Client: My target is a nucleotidyltransferase from Blastocatellia. The site is mostly helical and mixes greasy side chains with charged ones. How does a small binder cover the first kind without stranding the second away from water?

The target: MEKTLRVLNRMVKDGVIERYAIGGAVAAIFYVEPINTNDLDIFFHVQDPSAGLDILAPLYEYLGYLGYKGQGEAIDIEGWPVQFLPVFNPLLEEAVEQAKEVRFQRTKTNVMQAEHLVAIMLRQA

My starting minibinder, 65 residues long: QLSEEEAEKFYRAFLEVLKAFNKKFDKENGGGTKLIIKALREIKKNPEKAFDKYEEFYDLVYGNQ

Computed backbone of the complex, before any changes:
Amino acid sequence: MEKTLRVLNRMVKDGVIERYAIGGAVAAIFYVEPINTNDLDIFFHVQDPSAGLDILAPLYEYLGYLGYKGQGEAIDIEGWPVQFLPVFNPLLEEAVEQAKEVRFQRTKTNVMQAEHLVAIMLRQA
Amino acid sequence: QLSEEEAEKFYRAFLEVLKAFNKKFDKENGGGTKLIIKALREIKKNPEKAFDKYEEFYDLVYGNQ
């Protein structure tokens, strides 16, 4: 996982995405005992969404340049299936903006707060 | 059945109660968060329990016991 997070942080540094947060079941793992293998759900926004034909295409082009291949809903990054999810409502915007910075080994990352995990699940129900 | 507007009011109210709950128990670092994650898992298994869980957290935050 740490190598996967380093790739995500490089995407931020290189301007491919502006900010991201870990959501879904993996975000819950940061708070409780490990759960079985799940996709790493990355909620993100970009600096200029008005460029707006395909928000995911620049991400996949960048990752392809780094040698990561993916088709469909997830891309394998350093041994983890990663699903990129653009923020498209105010709840997701708040969840990413208010995500807590945590450390996984030597790498900093952003994880959605548990309050938002519940609200996001309820919105989808 | 809730309308989209009523559903949004519900998850917003639940979010605010959970923020208050986590703030109230923040000093124990992760204790309140673990209870919220437990509730998340229970609601995921059994969505009809969502309102009961809301009331449980509401009473813990605002109850005069």

Consultant: Every structure and binding effect here is inferred by computation, not observed. In the starting model, binder helix 1 lies against target Leu91, Val118, Ala119 and Leu122, with polar links to Glu94, Glu115 and Arg123. Helix 2 covers the target's Tyr31, Ala114, Leu117 and Met121. Each step mutates the binder and is compared with the parent, the best design so far.

Client: Is Leu15Arg/Leu40Ala/Ile43Tyr/Ala50Asn an upgrade?

Consultant: No, a large predicted downgrade, with no reliable binding pose. In the parent, Leu15 rests on target Glu115, His116 and Ala119, while Leu40 and Ile43 share target Met121. Ala50, in helix 3, only grazes the target. Crowding in a charge at 15 and leaving a gap at 40 are both plausible causes.

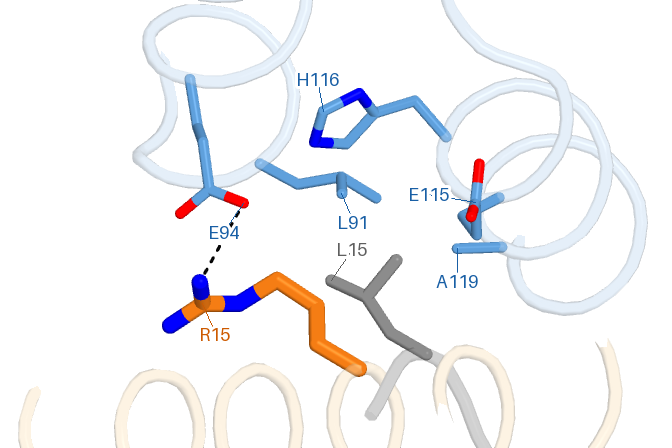
Leu15Arg near target Glu115, His116 and Ala119, with the old side chain gray, the new one orange and target residues blue. These views use one predicted model apiece and draw its polar contacts as dashes; the description keeps to bonds found in a majority of the models.

Client: Suppose I order Tyr11Gln/Phe14Leu/Leu15Arg/Lys19Ala. Does it bind better or worse than the parent?

Consultant: Much worse, by prediction, and no convincing complex forms. The parent's Tyr11 packs against target Leu91, Leu122 and Arg123 and hydrogen-bonds to that arginine. This variant gives up that ring, Phe14's ring and Lys19's salt bridge to target Glu94, besides repeating Arg15, so the blame can't be divided.

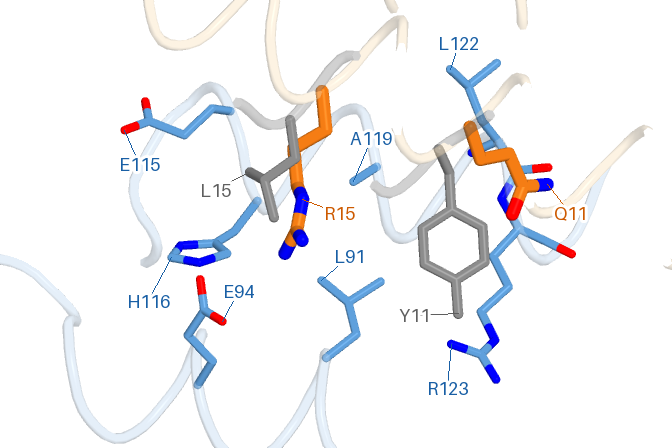
Tyr11Gln/Leu15Arg with target Leu91, Glu115, Leu122 and Arg123.

Client: Does binding rise after Tyr11Trp/Ile36His?

Consultant: No, predicted binding falls steeply, and the pose becomes uncertain. Tryptophan is bulkier than tyrosine and lacks its hydroxyl. Histidine brings a polar ring to where Ile36 sat against target Ala114 and Glu115. Either might spoil a close fit.

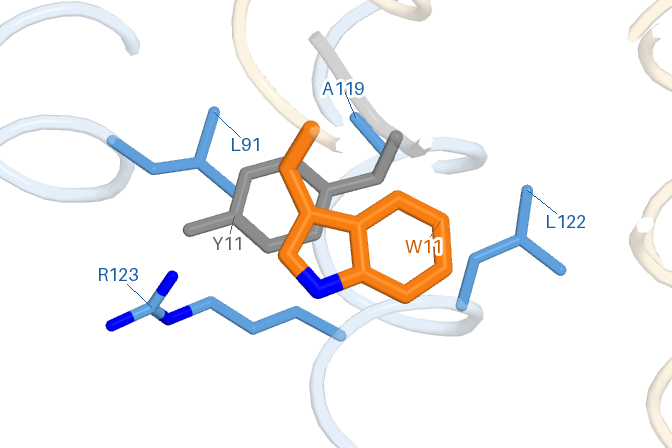
Tyr11Trp beside target Leu91, Ala119, Leu122 and Arg123.

Client: Would Arg12Trp/Ile37Met be an upgrade?

Consultant: Yes, a predicted upgrade, and it becomes the parent. Position 12 trades a salt bridge with target Glu94 for packing on Pro90 and Leu91. Met37 keeps isoleucine's contacts with target Ala28, Tyr31, Val32 and Ala114 and also reaches Leu117. Covering more nonpolar surface probably outweighs the lost ion pair, though the two mutations share the credit.

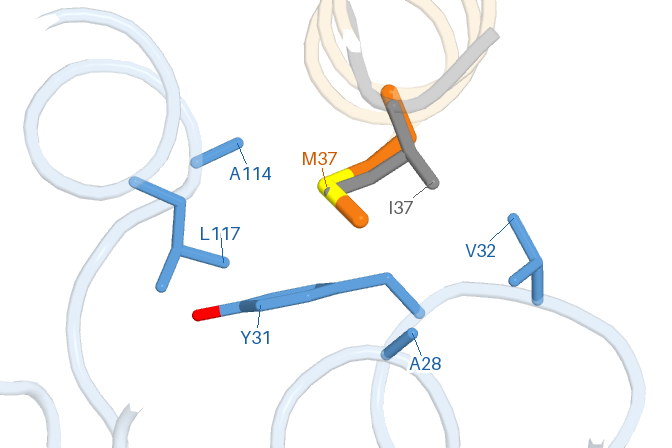
Ile37Met among target Ala28, Tyr31, Val32, Ala114 and Leu117.

Client: If I order Tyr11Phe/Phe14Tyr/Leu15Ile/Leu18Lys, should I expect better or worse binding?

Consultant: Expect much worse; the model finds no dependable pose. Three swaps look mild, but they remove a hydroxyl at 11, add one where Phe14 meets target Val118 and Leu122, and move the branch at 15 toward the backbone. Lys18 also brings charge to a spot that touches Val118. Any of these could contribute.

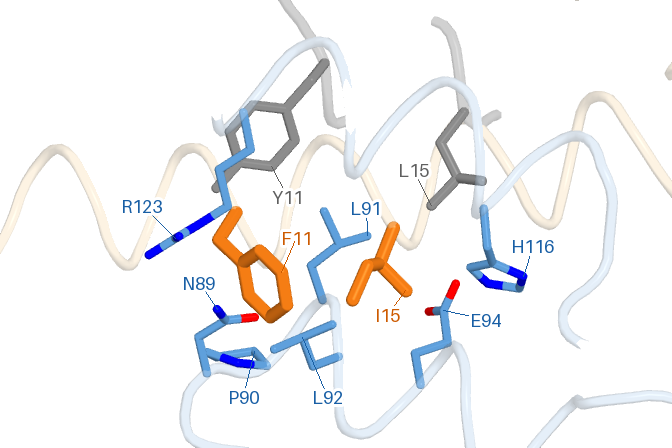
Tyr11Phe/Leu15Ile laid onto the parent's pose, near target Leu91, His116 and Arg123.

Client: Tell me whether binding rises after Ala7Leu/Leu40Lys/Arg41Phe/Glu55Lys.

Consultant: Yes, it is predicted to rise, and all four carry forward into the new parent. Phe41 packs on target Val32, which arginine only brushed. Lys40 keeps leucine's contacts with target Leu117, Val118 and Met121, presumably through its hydrocarbon stem. Leu7 newly skims the target around Leu122, and Lys55 makes no lasting contact. Binder Tyr11, Trp12 and Ile36 also gain contacts with Ala119, Glu94 and Glu115, respectively. No single mutation can claim the improvement.

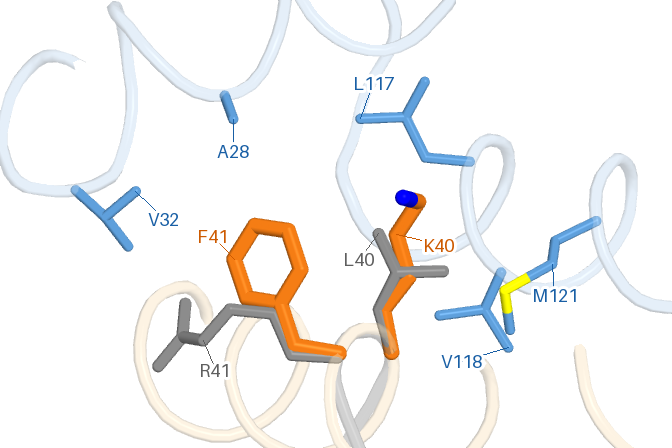
Leu40Lys/Arg41Phe against target Val32, Leu117, Val118 and Met121.

Client: Is Phe14Leu/Thr33Ala an upgrade?

Consultant: No, more of a sidegrade in the prediction, so the parent stays. Ala33 still meets target Tyr31, but Leu14 hardly reaches Val118 and Leu122, and binder Asn22, Ile36 and Phe41 lose some packing. Apparently neither the ring at 14 nor the hydroxyl at 33 is essential.

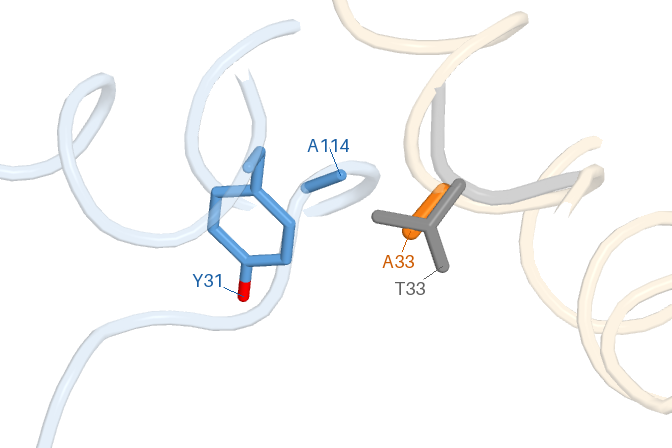
Thr33Ala next to target Tyr31 and Ala114.

Client: I'm considering ordering Asn22Arg/Asp59Asn. Better or worse?

Consultant: Neither; predicted binding is about the same, and the parent stands. Arg22 turns a hydrogen bond with target Glu115 into a salt bridge, while position 59 stays off the interface. Binder Trp12 and Ile36 each lose a contact. The ion pair may barely repay the cost of shedding water.

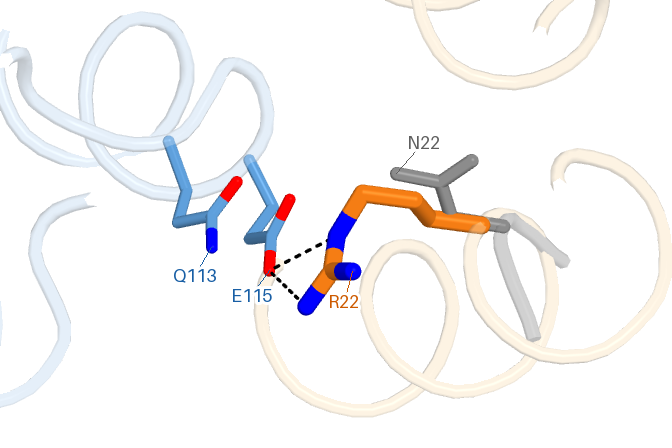
Asn22Arg with target Gln113 and Glu115.

Client: Does binding go up with Phe10Lys/Lys40Tyr?

Consultant: No, predicted binding goes down. Tyr40 keeps lysine's contacts and adds packing and a backbone hydrogen bond at target Ala25, while binder Phe41 shifts from target Val32 to Ala28. But Lys10 loses the contact phenylalanine had with Leu122. Uncovering that leucine may cost more than the new bond gains.

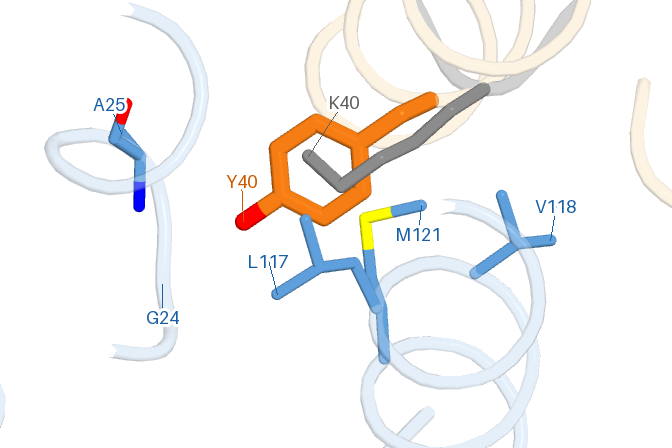
Lys40Tyr near target Ala25, Leu117, Val118 and Met121.

Client: Does Tyr11Arg/Ile36Arg count as an upgrade?

Consultant: No, it is a severe predicted downgrade, without a trustworthy pose. Arg11 would put positive charge beside target Arg123. Arg36 could in principle pair with Glu115, but it may be too long for the space isoleucine fills against Ala114.

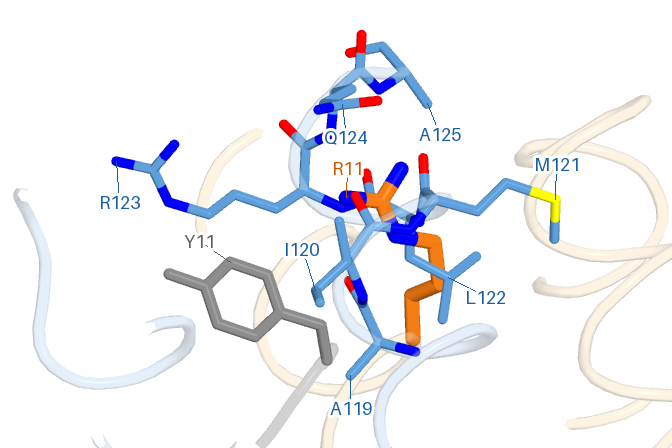
Tyr11Arg laid onto the parent's pose, by target Ala119, Leu122 and Arg123.

Client: Would an order of Tyr11His/Leu15Asp get me better or worse binding?

Consultant: Far worse, the prediction says, with no settled placement on the target. Histidine offers less nonpolar surface than Tyr11, and aspartate replaces Leu15's packing with a negative charge near target Glu115. With arginine and isoleucine also appearing in poor variants, position 15 may need leucine's shape as well as its neutrality.

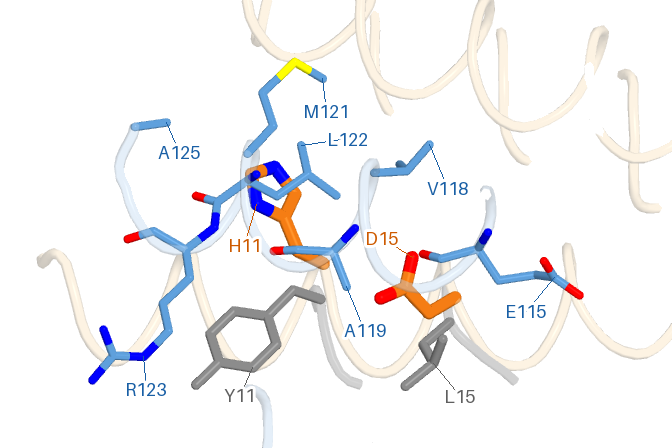
Tyr11His/Leu15Asp laid onto the parent's pose, facing target Glu115, Ala119, Leu122 and Arg123.

Client: Does binding rise with Phe10Asp/Leu18Ile?

Consultant: No, it falls sharply in the prediction. Asp10 lets go of target Leu122, and Ile18 keeps Glu115 but loses Val118. Binder Tyr11 also slips off Ala119 and Leu122, although Ile43 picks up the latter. This suggests that the nonpolar contacts along helix 1 support one another.

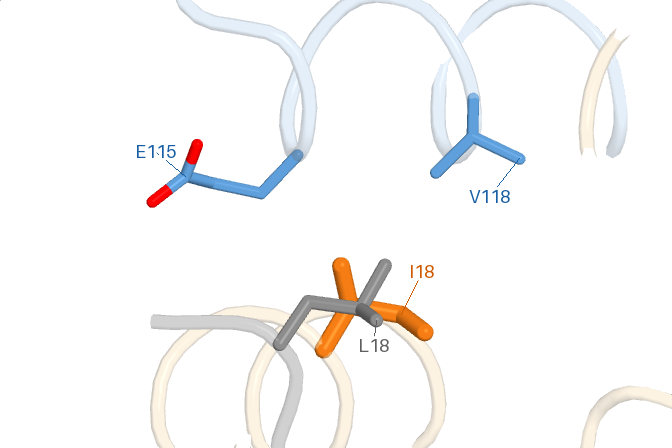
Leu18Ile beside target Glu115 and Val118.

Client: Is Leu15Glu/Thr33Leu/Ile36Asn/Lys44Thr an upgrade?

Consultant: No, a major predicted downgrade, and no credible pose emerges. Glu15 would face the target's own Glu115, and Asn36 makes the contact with Ala114 polar. Those look likelier causes than losing Lys44, which scarcely touches Met121. The effect of the larger Leu33 beside target Tyr31 can't be separated out.

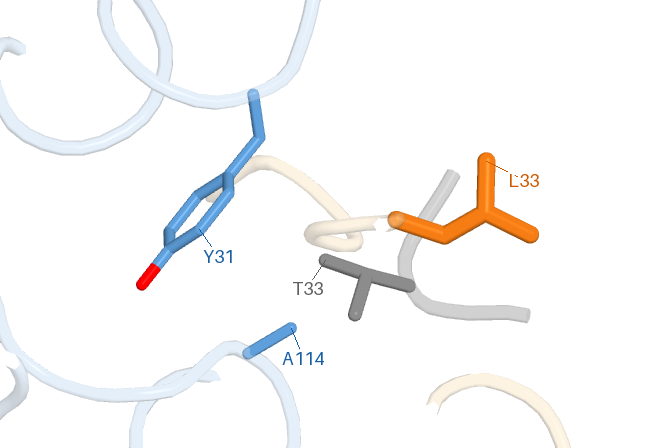
Thr33Leu laid onto the parent's pose, near target Tyr31 and Ala114.

Client: I'm weighing an order of Tyr11Phe/Trp12Phe/Lys40Leu/Lys44His. How does it compare?

Consultant: Predicted binding drops a long way. Phe11 keeps target Leu122 and Arg123 but loses Leu91, Ala119 and the hydrogen bond. Phe12 loses Glu94, and binder Phe10 leaves Leu122. A new salt bridge from binder Glu8 to Arg123 doesn't rescue it. Positions 40 and 44 keep their contacts, so I suspect the changes in helix 1.

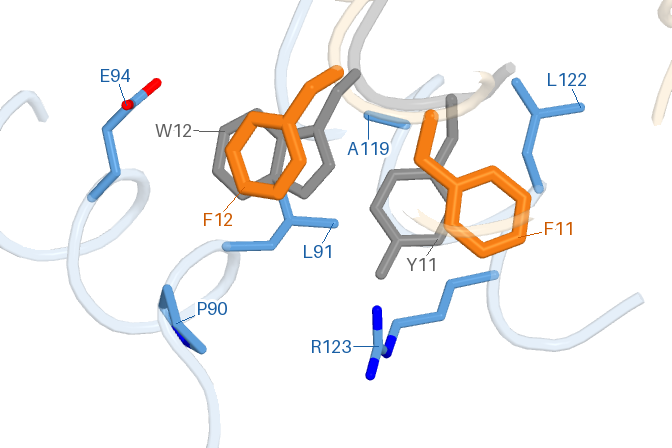
Tyr11Phe/Trp12Phe with target Pro90, Leu91, Glu94, Leu122 and Arg123.

Client: Does binding rise after Phe14Met/Lys19Ala?

Consultant: No, predicted binding stays flat, so the parent is kept. Met14 holds target Leu122 but not Val118, and Ala19 still touches Glu115 while forfeiting the salt bridge to Glu94. That bridge appears dispensable, perhaps because water competes well for both charges.

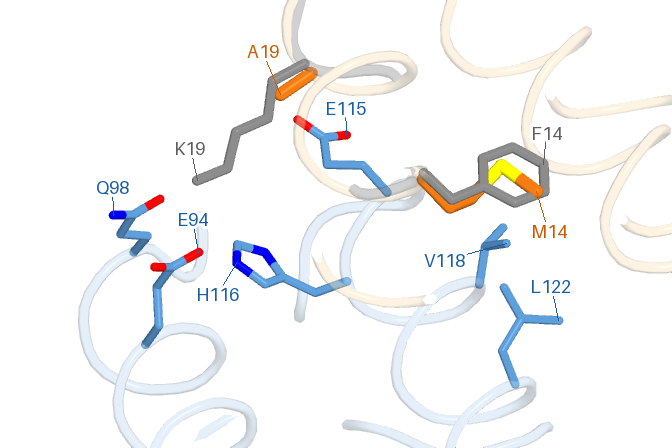
Phe14Met/Lys19Ala near target Glu94, Glu115, Val118 and Leu122.

Client: Is Phe14Val/Lys19Arg/Thr33Leu/Ile36Arg an upgrade?

Consultant: No, a steep predicted downgrade, with the pose left unresolved. Arg19 preserves the charge, but valine may be too short to cover target Val118 and Leu122. Leu33 and Arg36 have each appeared in another poor variant, and either might crowd helix 2's contact with target Tyr31 and Ala114.

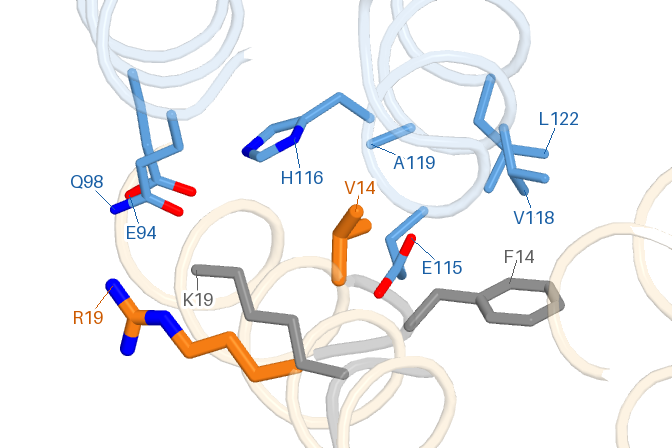
Phe14Val/Lys19Arg laid onto the parent's pose, by target Glu94, Glu115, Val118 and Leu122.

Client: Should I expect better or worse binding if I order Met37Ile/Lys44Leu?

Consultant: Worse; predicted binding drops. Leu44 packs more fully on target Met121, but Ile37 gives up Leu117 and touches Val32 instead, while binder Phe41 loses Val32. Together with the earlier gain, this hints that methionine's reach matters, though position 37 never changes alone.

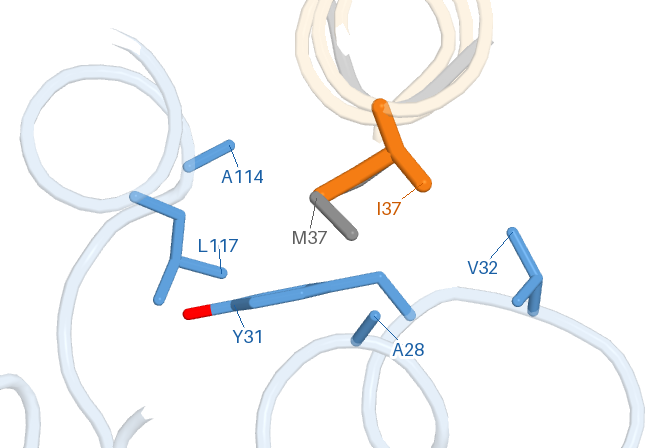
Met37Ile amid target Ala28, Tyr31, Val32, Ala114 and Leu117.

Client: Does Leu18Tyr/Phe41Val make binding rise?

Consultant: No, predicted binding falls heavily, and no pose is secure. Tyrosine may be too large for Leu18's place against target Glu115 and Val118, and valine may not reach Val32 as Phe41 does.

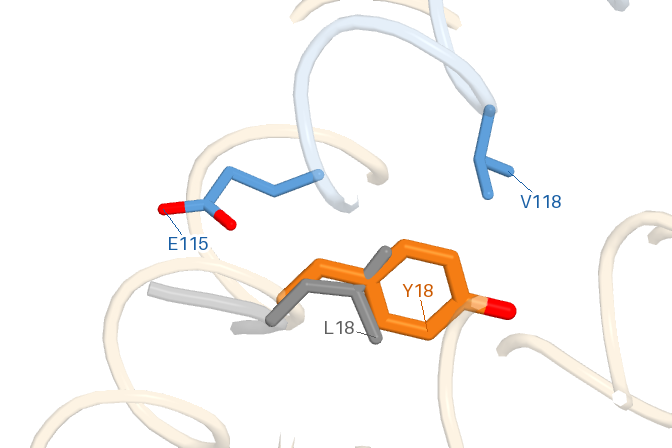
Leu18Tyr against target Glu115 and Val118.

Client: Which design comes out best?

Consultant: The one carrying Ala7Leu/Arg12Trp/Ile37Met/Leu40Lys/Arg41Phe/Glu55Lys. It is predicted to bind far better than the start, with a confidently modelled interface.

Its sequence: QLSEEELEKFYWAFLEVLKAFNKKFDKENGGGTKLIMKAKFEIKKNPEKAFDKYKEFYDLVYGNQ

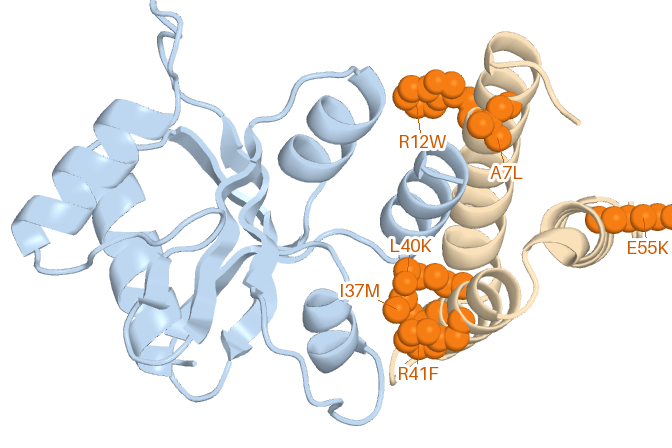
The whole final complex, with the target pale blue, the binder pale orange and side chains that differ from the start as orange spheres.

Client: So what does this target want from a binder?

Consultant: The predictions favor well-fitted nonpolar packing from two helices, bearing in mind that every mutation comes with others. On binder helix 1, they favor Tyr11 for packing and its hydrogen bond to target Arg123, Phe10 on Leu122, Leu15 on Ala119 and Leu18 on Val118. On helix 2, they favor Ile36 against Ala114. Every variant altering one of these five fares worse.

The improved designs add a broad ring at 12 over target Pro90 and Leu91, a flexible methionine at 37 reaching Leu117, and a ring at 41 on Val32. Position 40 accepts leucine or lysine across Leu117, Val118 and Met121. There is latitude for leucine or methionine at 14, alanine at 19 or 33, and arginine at 22.

The predictions argue against charge at 10, 11, 15, 18 or 36, against assuming that similar side chains are interchangeable there, and against relying on extra salt bridges to make up for lost packing.